# Fitting a nanobody to a LysR family regulator

Burying a nonpolar side chain is usually favorable, while burying a charged one costs hydration that a partner must repay. The site considered here, on a LysR family transcriptional regulator from the Pseudomonas syringae group, poses both problems at once. Its helices and neighboring strands mix leucine, valine and alanine with serine, arginine and acidic residues, and the binder, a nanobody, has to accommodate that mixture.

Target sequence: MAMDRLKAMANFVRIVDSGSLSAAADITGQSVASLVRSLAALESHLGVRLLNRSTRRMALTDEGEEYLHWSRRMLADFDDMEHRLDGRDGVVLTVA

Starting nanobody: QVQLVESGGGLVQPGGSLRLSCAASGSISGFELIGWYRQAPGEQRESVASMLRDGGTHYADSVKGRFTISRDNAKNTVALQMNSLKPEDTAVYYCHAIVREGGGYEDYWGQGTQVTVSS

Modelled complex:
């Protein structure tokens, strides 16, 4: 998996968990524009919309719920692999 | 092709106010993001204020409480109200937009408007 894709997955999960792009930007220290580009590129690559952004509140699409489920599993497995190598717990998937 | 044209820059005293405006050639209600960047001499361009398609806003810490971004969909403009200006706010201010196009996105930039805060 390309490093850009792993970062895009992590950004998507953070956006959902934070409830907004703005909140995710504050938590991750990324610009809002960076997160917008990351989400747009991810959706373009997948050929689907993951979030409905036409309303006041962000909502997952059906595809977004499925992708979120898989993204959480994959990121957890990646964290587990790195934990075993470094002896650390809770490595944040912030690709820099 | 989206064109962005800034106006409202100028010279102002510390503590003063300015209102920047950005006119867009495309419908701003369809942009993923529209907002303002600035660049001071010898510095990197930095995000100042952004407005998302859903109306959410985000501000740089250095301008929170002093600057307000707003949009007027009927006039197809976005504005930056800048209050309590400081010499550190001196920069060229650029309108910026992200537009989803085809299989990706495109960034668009205006030409910039100079803001100078000096006694």
């Amino acid at each position: 998996m390309a490093m850009d894709r792993l970062k895009a997955m992590a950004n998507f999960v953070r956006i959902v968990d934070s409830g907004s792009l703005s909140a995710a930007a504050d938590i991750t220290g990324q610009s809002v524009a960076s997160l917008v580009r990351s989400l747009a590129a991810l959706e373009s690559h997948l050929g689907v919309r993951l979030l409905n952004r036409s309303t006041r509140r962000m909502a997952l699409t059906d595809e977004g719920e499925e992708y979120l489920h898989w993204s959480r599993r994959m990121l957890a497995d990646f964290d587990d692999m790195e934990h075993r190598l470094d002896g650390r717990d809770g490595v944040v998937l912030t690709v820099a | 092709q989206v064109q962005l044209v800034e106006s409202g820059g100028g010279l102002v005293q510390p503590g003063g106010s300015l209102r920047l405006s950005c006119a867009a050639s495309g419908s701003i209600s369809g942009f993923e993001l529209i907002g303002w960047y600035r660049q001071a001499p010898g510095e990197q361009r930095e995000s100042v204020a952004s407005m998302l398609r859903d109306g959410g806003t985000h501000y740089a810490d250095s301008v929170k409480g002093r600057f307000t971004i707003s949009r007027d969909n009927a006039k197809n403009t976005v504005a930056l109200q800048m209050n309590s200006l400081k010499p550190e706010d001196t920069a060229v201010y650029y309108c910026h937009a992200i537009v989803r196009e085809g299989g990706g996105y495109e960034d668009y930039w205006g030409q910039g408007t100079q803001v100078t805060v000096s006694s």

Residues are numbered sequentially along each chain, without an antibody numbering scheme. Every structure and effect described here comes from computation rather than measurement.

The starting design is the first lead. Its CDR1 and CDR3 loops lie against the helical stretch from target V32 to S44, while CDR2 meets the region around target L21 and S22. Mutations always refer to the binder, and each mutant is built from and compared with the current lead.

## 1. E32→L/Y105→P

When E32→L/Y105→P is introduced into the starting design, predicted binding improves greatly. In CDR1, position 32 trades a salt bridge with target R53 for packing against target V36. In CDR3, tyrosine touched target R37, and proline now reaches A40 and A41 too.

Some contacts disappear, including a backbone hydrogen bond from binder G103 to target S44. Closer nonpolar packing on the helix plausibly outweighs these losses, though neither mutation can take sole credit. Both are carried forward.

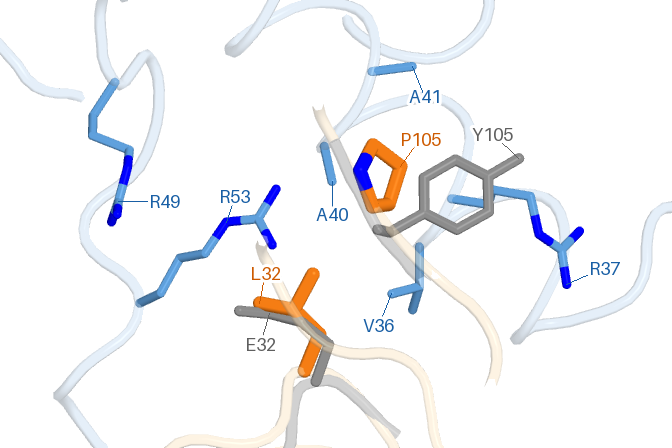
E32→L/Y105→P near target V36, R37, A40, A41 and R53, with old side chains gray, new ones orange and target residues blue. The close-ups each come from a single predicted structure, whose polar contacts are dashed; the text counts only contacts that most of the models share.

## 2. D54→N/I98→V

Per the model, D54→N/I98→V probably lowers affinity sharply. In the current lead, D54 of CDR2 touches target R56, and I98 of CDR3 rests on target A33 and V36. The mutant cannot be placed reliably, so its contacts offer no explanation. Losing a charge, shortening a hydrophobic side chain, or both could be responsible. Neither mutation is kept.

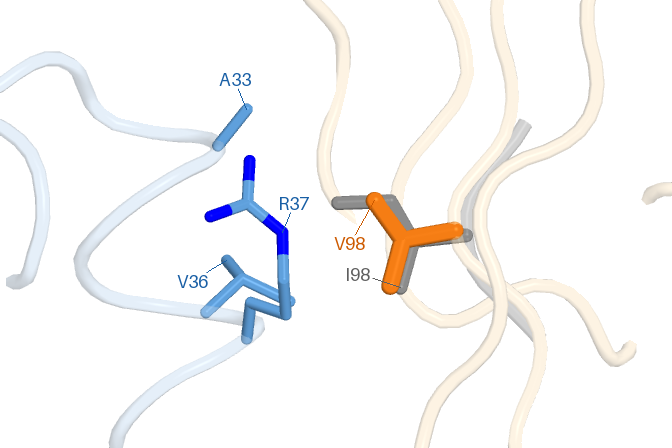
I98→V beside target A33, V36 and R37.

## 3. G104→M/P105→E

In the G104→M/P105→E mutant, predicted recognition of the target is far poorer. Binder G104 had only grazed target S44, while P105 lay against target R37, A40 and A41. Again no dependable pose emerges. Replacing both glycine and proline may reshape CDR3, and glutamate seems a poor match for alanines, even with an arginine nearby. The current lead stands.

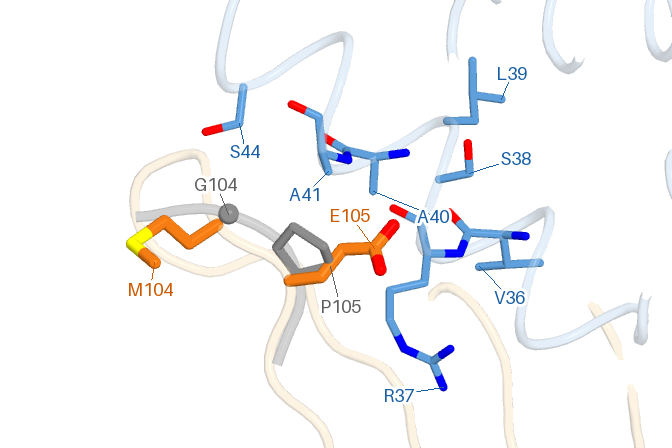
G104→M/P105→E, laid onto the earlier design's pose, near target R37, A40, A41 and S44.

## 4. R53→Q

R53→Q brings a large rise in predicted affinity. The binder's arginine, in CDR2, sat close to target R49 and pressed against the target's own R53. Glutamine makes no persistent contact with the target.

The likely benefit is relief of repulsion between positive charges: removing an unfavorable contact can help even when nothing replaces it. This mutant becomes the current lead.

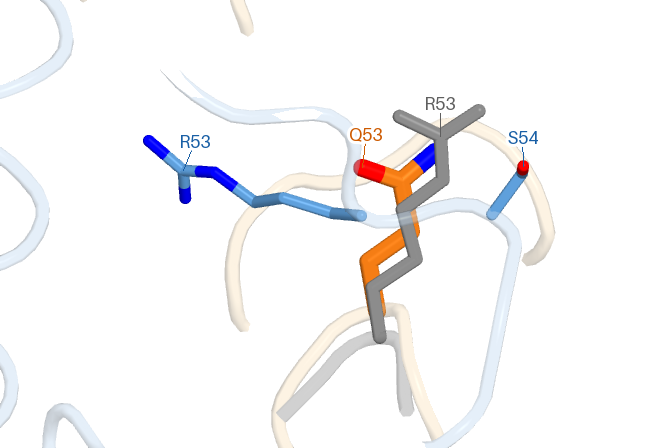
Binder R53→Q near target R53 and S54.

## 5. L52→F/D54→M

By the model's reckoning, L52→F/D54→M makes a much weaker binder. Leucine 52 of CDR2 sits on target L21 and V32, and phenylalanine extends this to S22 and V36. Methionine 54 packs against target R53 and T55, which aspartate merely brushed.

Touching more of the target need not mean fitting it better. The ring may crowd the site, although methionine could share the blame. Both mutations are dropped.

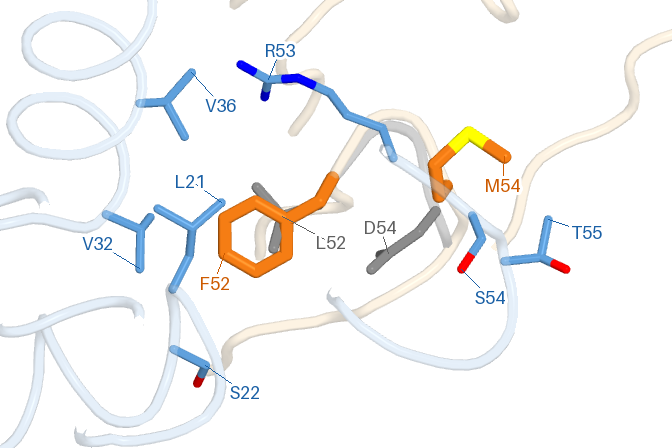
L52→F/D54→M among target L21, S22, V32, V36, R53 and T55.

## 6. D54→G

With D54→G in the current lead, predicted binding is essentially unchanged. Aspartate only skimmed target R53, T55 and R56, whereas glycine forms a backbone-to-backbone hydrogen bond with target R53. The aspartate side chain appears dispensable, and the new bond yields no net gain. The mutation is not adopted.

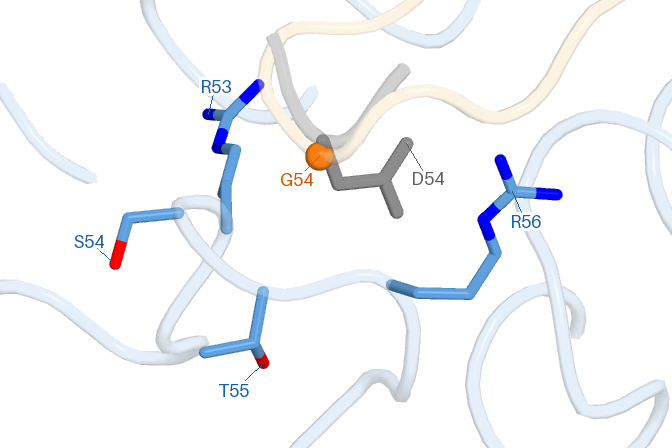
D54→G beside target R53, T55 and R56.

## 7. D54→E

The model suggests that D54→E probably does not alter affinity. The longer acid turns a marginal contact into a salt bridge with target R53, and binder L32 and Q53 also engage that arginine. An ion pair may earn little here because both partners must give up water to form it. The current lead keeps D54.

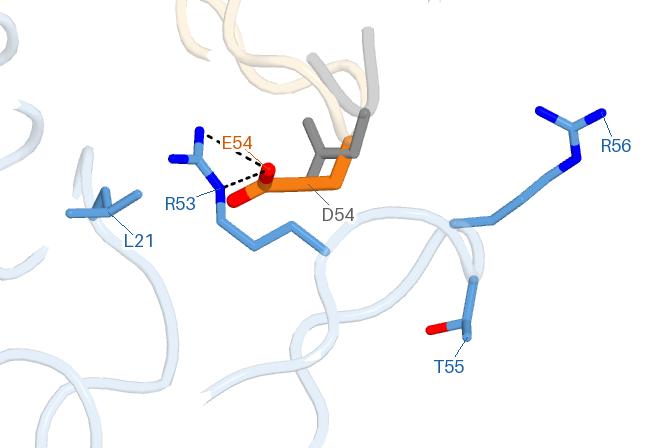
D54→E near target L21, R53, T55 and R56.

## 8. F31→M/H58→N

In the F31→M/H58→N mutant, computed recognition is about equal to that of the current lead. Position 31, in CDR1, has no lasting target contact with either side chain. At 58, in CDR2, asparagine preserves histidine's packing on target V32 and adds a hydrogen bond to target S22, perhaps merely replacing one with water. Neither change is retained.

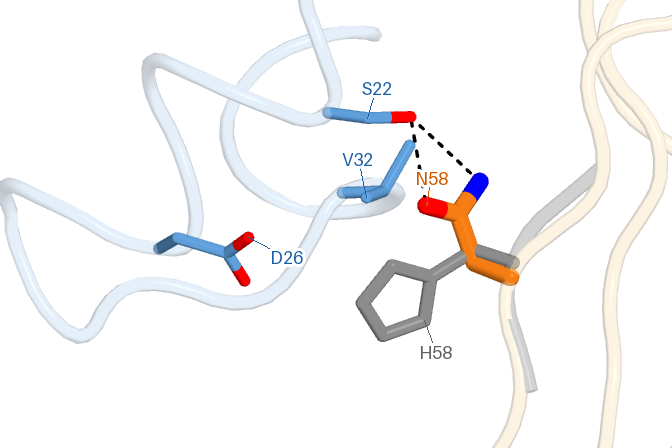
H58→N beside target S22, D26 and V32.

## 9. D54→L/T57→N

For D54→L/T57→N, predicted affinity goes up. Where aspartate skirted target R53, T55 and R56, leucine settles against target L21, L51, N52 and M58, a largely nonpolar patch. Position 57 only grazes target S22 before and after, and binder R100 is no longer near the like charge of target R53.

Burial of leucine is the most natural explanation, but the mutations are not tested separately. Both pass into the current lead.

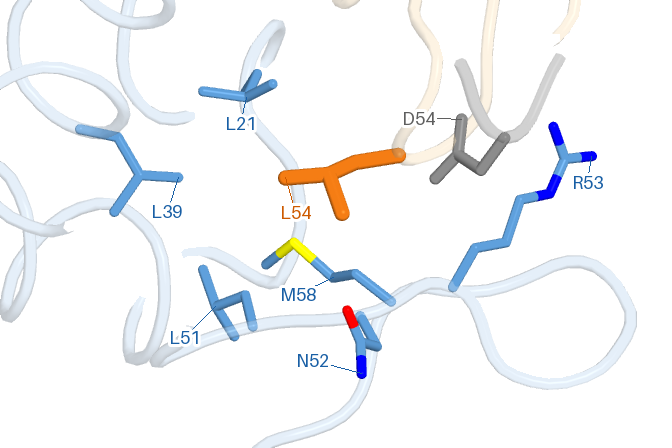
D54→L, with the old binder laid onto the new pose, near target L21, L51, N52 and M58.

## 10. L52→Y

The model rates the L52→Y mutant a far weaker binder. Tyrosine still touches target L21 and V32, as leucine did, but binder H58 loses its packing on target S22 and V32. Together with the earlier phenylalanine mutant, this suggests that an aromatic ring is too bulky here. Leucine stays.

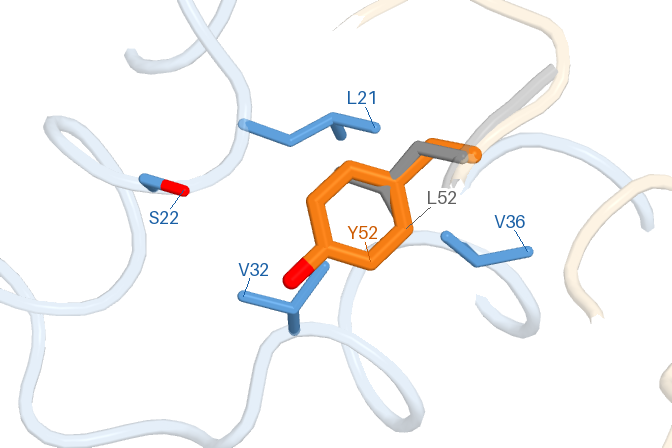
L52→Y among target L21, S22, V32 and V36.

## 11. L54→D/R100→G

Introducing L54→D/R100→G greatly weakens predicted binding. Position 54 leaves the patch formed by target L21, L51, N52 and M58, returning to a glancing contact around target R53. In CDR3, glycine gives up arginine's salt bridge with target E43 and its packing on target R49. Either loss could matter, and the current lead is unchanged.

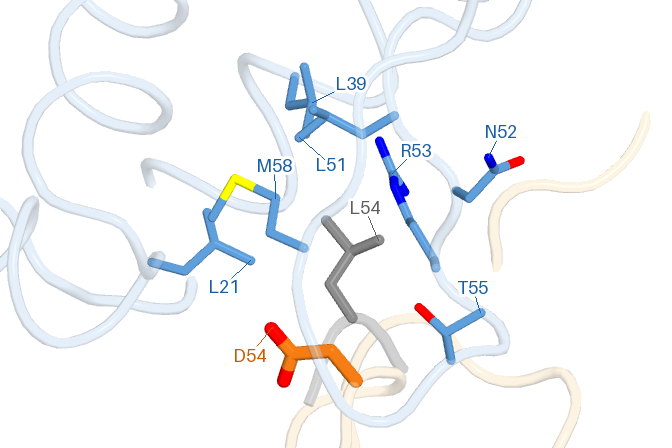
L54→D near target L21, L51, N52, R53, T55 and M58.

## 12. L54→D/P105→Y

According to the model, L54→D/P105→Y probably lowers affinity. Aspartate remains against target L21 and M58 and hydrogen-bonds to the L21 backbone, but loses target L51 and N52. Tyrosine touches target R37 and A40 without reaching A41 as proline did.

Both reversions reduce the packing at their own positions, which may explain the decline despite a new contact between binder L52 and target S22. Neither is kept.

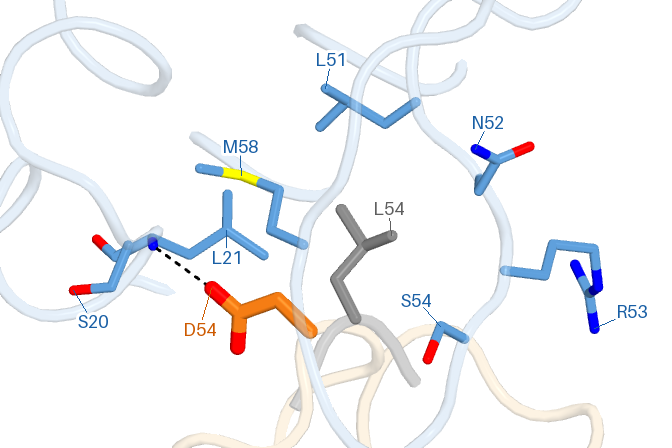
L54→D near target L21, L51, N52 and M58.

## 13. H58→T

In the H58→T mutant, predicted recognition matches that of the current lead. Threonine lets go of target S22 but stays on target V32. Histidine, asparagine and threonine all maintain that valine contact, which may be why this position is tolerant. H58 is retained.

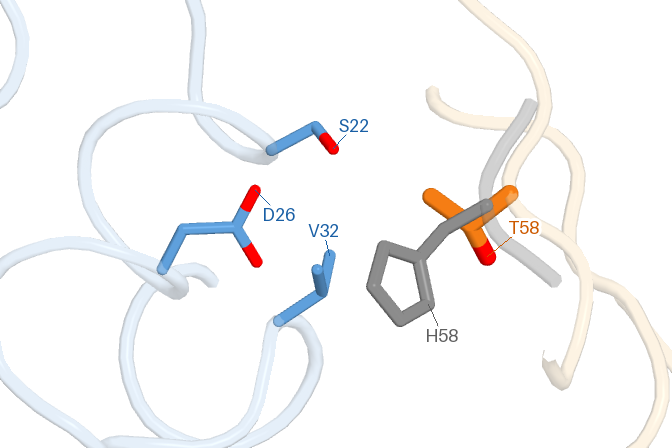
H58→T beside target S22, D26 and V32.

## 14. L32→I/D107→G

L32→I/D107→G sends predicted affinity steeply down, and the nanobody adopts a different pose. Position 32 moves from target V36 to W70. Position 107, in CDR3, loses its salt bridge with target R37 and ends up barely reaching target H45 and L46.

Removing a charge pair that helps orient the binder is a plausible cause, though isoleucine's different branching may contribute. The mutant is set aside.

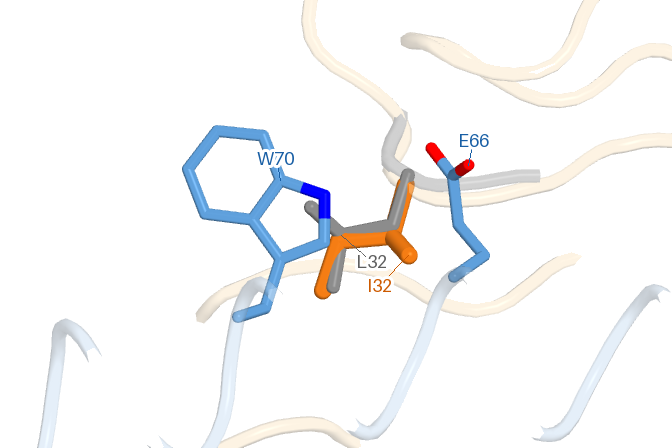
L32→I, with the old binder laid onto the new pose, near target E66 and W70.

## 15. R100→N

As modelled, R100→N gives a weaker binder. Asparagine holds no stable target contact, so the salt bridge with target E43 and the packing on R49 are lost. Binder L54 also shifts from target N52 and M58 toward R53.

Like the arginine once at binder position 53, R100 lies near target R49, but it has an acidic partner that apparently outweighs the repulsion. It stays.

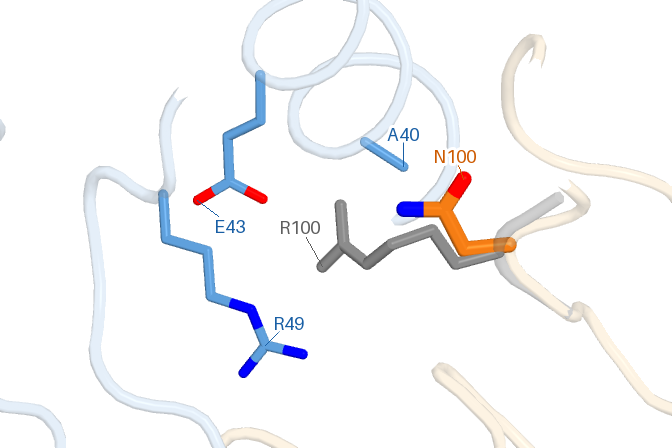
R100→N near target A40, E43 and R49.

## 16. I98→T

When I98→T enters the current lead, predicted binding weakens. Isoleucine spans target A33, V36 and R37, whereas the smaller, more polar threonine reaches only V36. This position seems to need enough hydrocarbon to cover the helix face, consistent with the earlier valine-containing mutant. Isoleucine is kept.

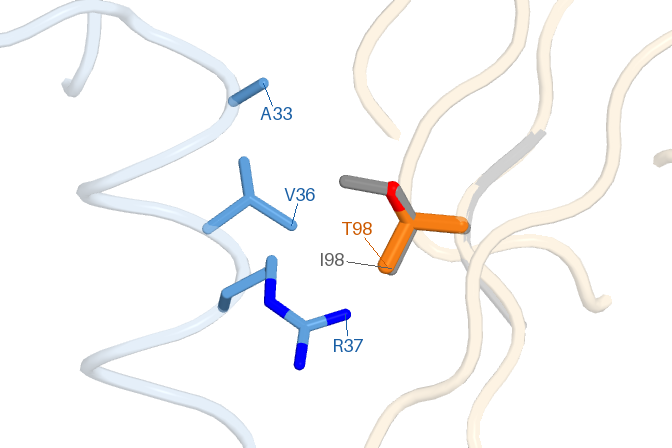
I98→T against target A33, V36 and R37.

## 17. L32→P

Per the model, L32→P probably leaves affinity about the same. Proline only brushes target V36, where leucine packed, and binder H58 loses contact with target S22. Close packing at position 32 therefore seems optional, a reason not to credit the first mutant's gain to that contact alone. The current lead keeps leucine.

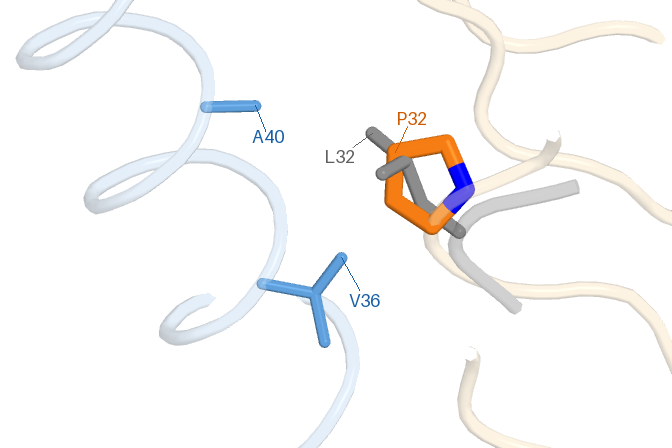
L32→P near target V36 and A40.

## 18. G55→D

In the G55→D mutant, predicted recognition is on a par with the current lead. Glycine in CDR2 scarcely touched target R53. Aspartate packs on target S20 and L21 and hydrogen-bonds to the backbone of L21 and S22, while binder L52, L54 and D107 also gain contacts. The cost of dehydrating a carboxylate may cancel these additions. The mutation is not carried forward.

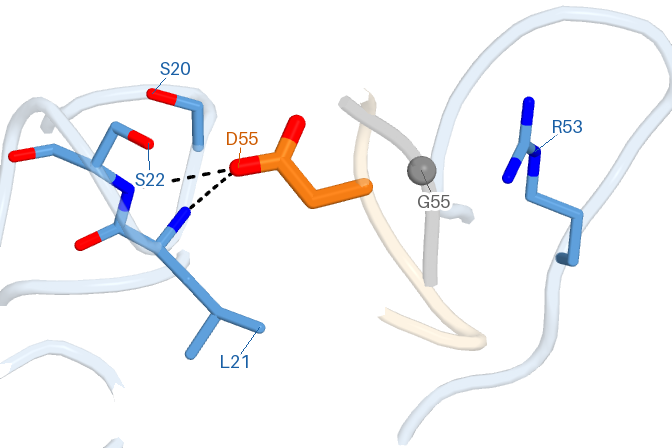
G55→D near target S20, L21, S22 and R53.

## What the target wants from a binder

The best design is mutant 9, carrying E32→L/R53→Q/D54→L/T57→N/Y105→P. Its interface is modelled with confidence, and it is predicted to bind far better than the starting nanobody.

Final sequence: QVQLVESGGGLVQPGGSLRLSCAASGSISGFLLIGWYRQAPGEQRESVASMLQLGGNHYADSVKGRFTISRDNAKNTVALQMNSLKPEDTAVYYCHAIVREGGGPEDYWGQGTQVTVSS

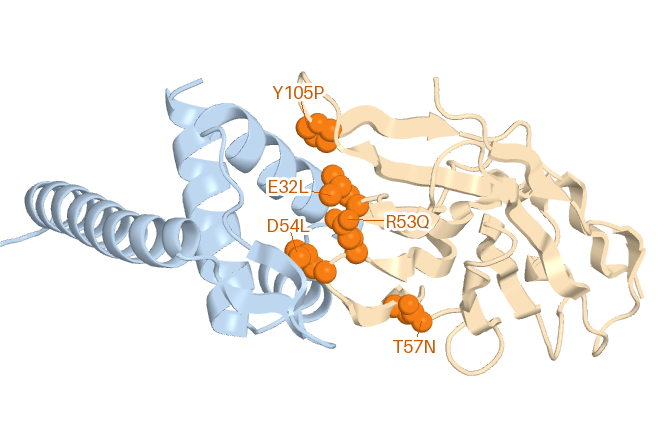
The final complex, with the target pale blue, the binder pale orange and side chains that differ from the start as orange spheres.

The predictions favor an aliphatic core. Binder L33, never varied, and I98 cover the target helix from V32 to R37, and P105 continues onto target A40 and A41. In CDR2, L52 fits against target L21 and V32, while L54 occupies the patch around target L21, L51 and M58. Support for P105 and L54 comes only from paired mutations.

Around this core, the predictions favor binder R100 opposite target E43 and, less certainly, binder D107 opposite target R37. Binder position 53 does better with neutral glutamine than with arginine. Position 32 accepts leucine or proline, and positions 31, 55 and 58 tolerate the changes tried.

The modelled results argue against aromatic rings at binder position 52, smaller side chains at 98, and positive charge near the target's arginines without an acidic partner. They give little reason to add hydrogen bonds or salt bridges around CDR2 for their own sake.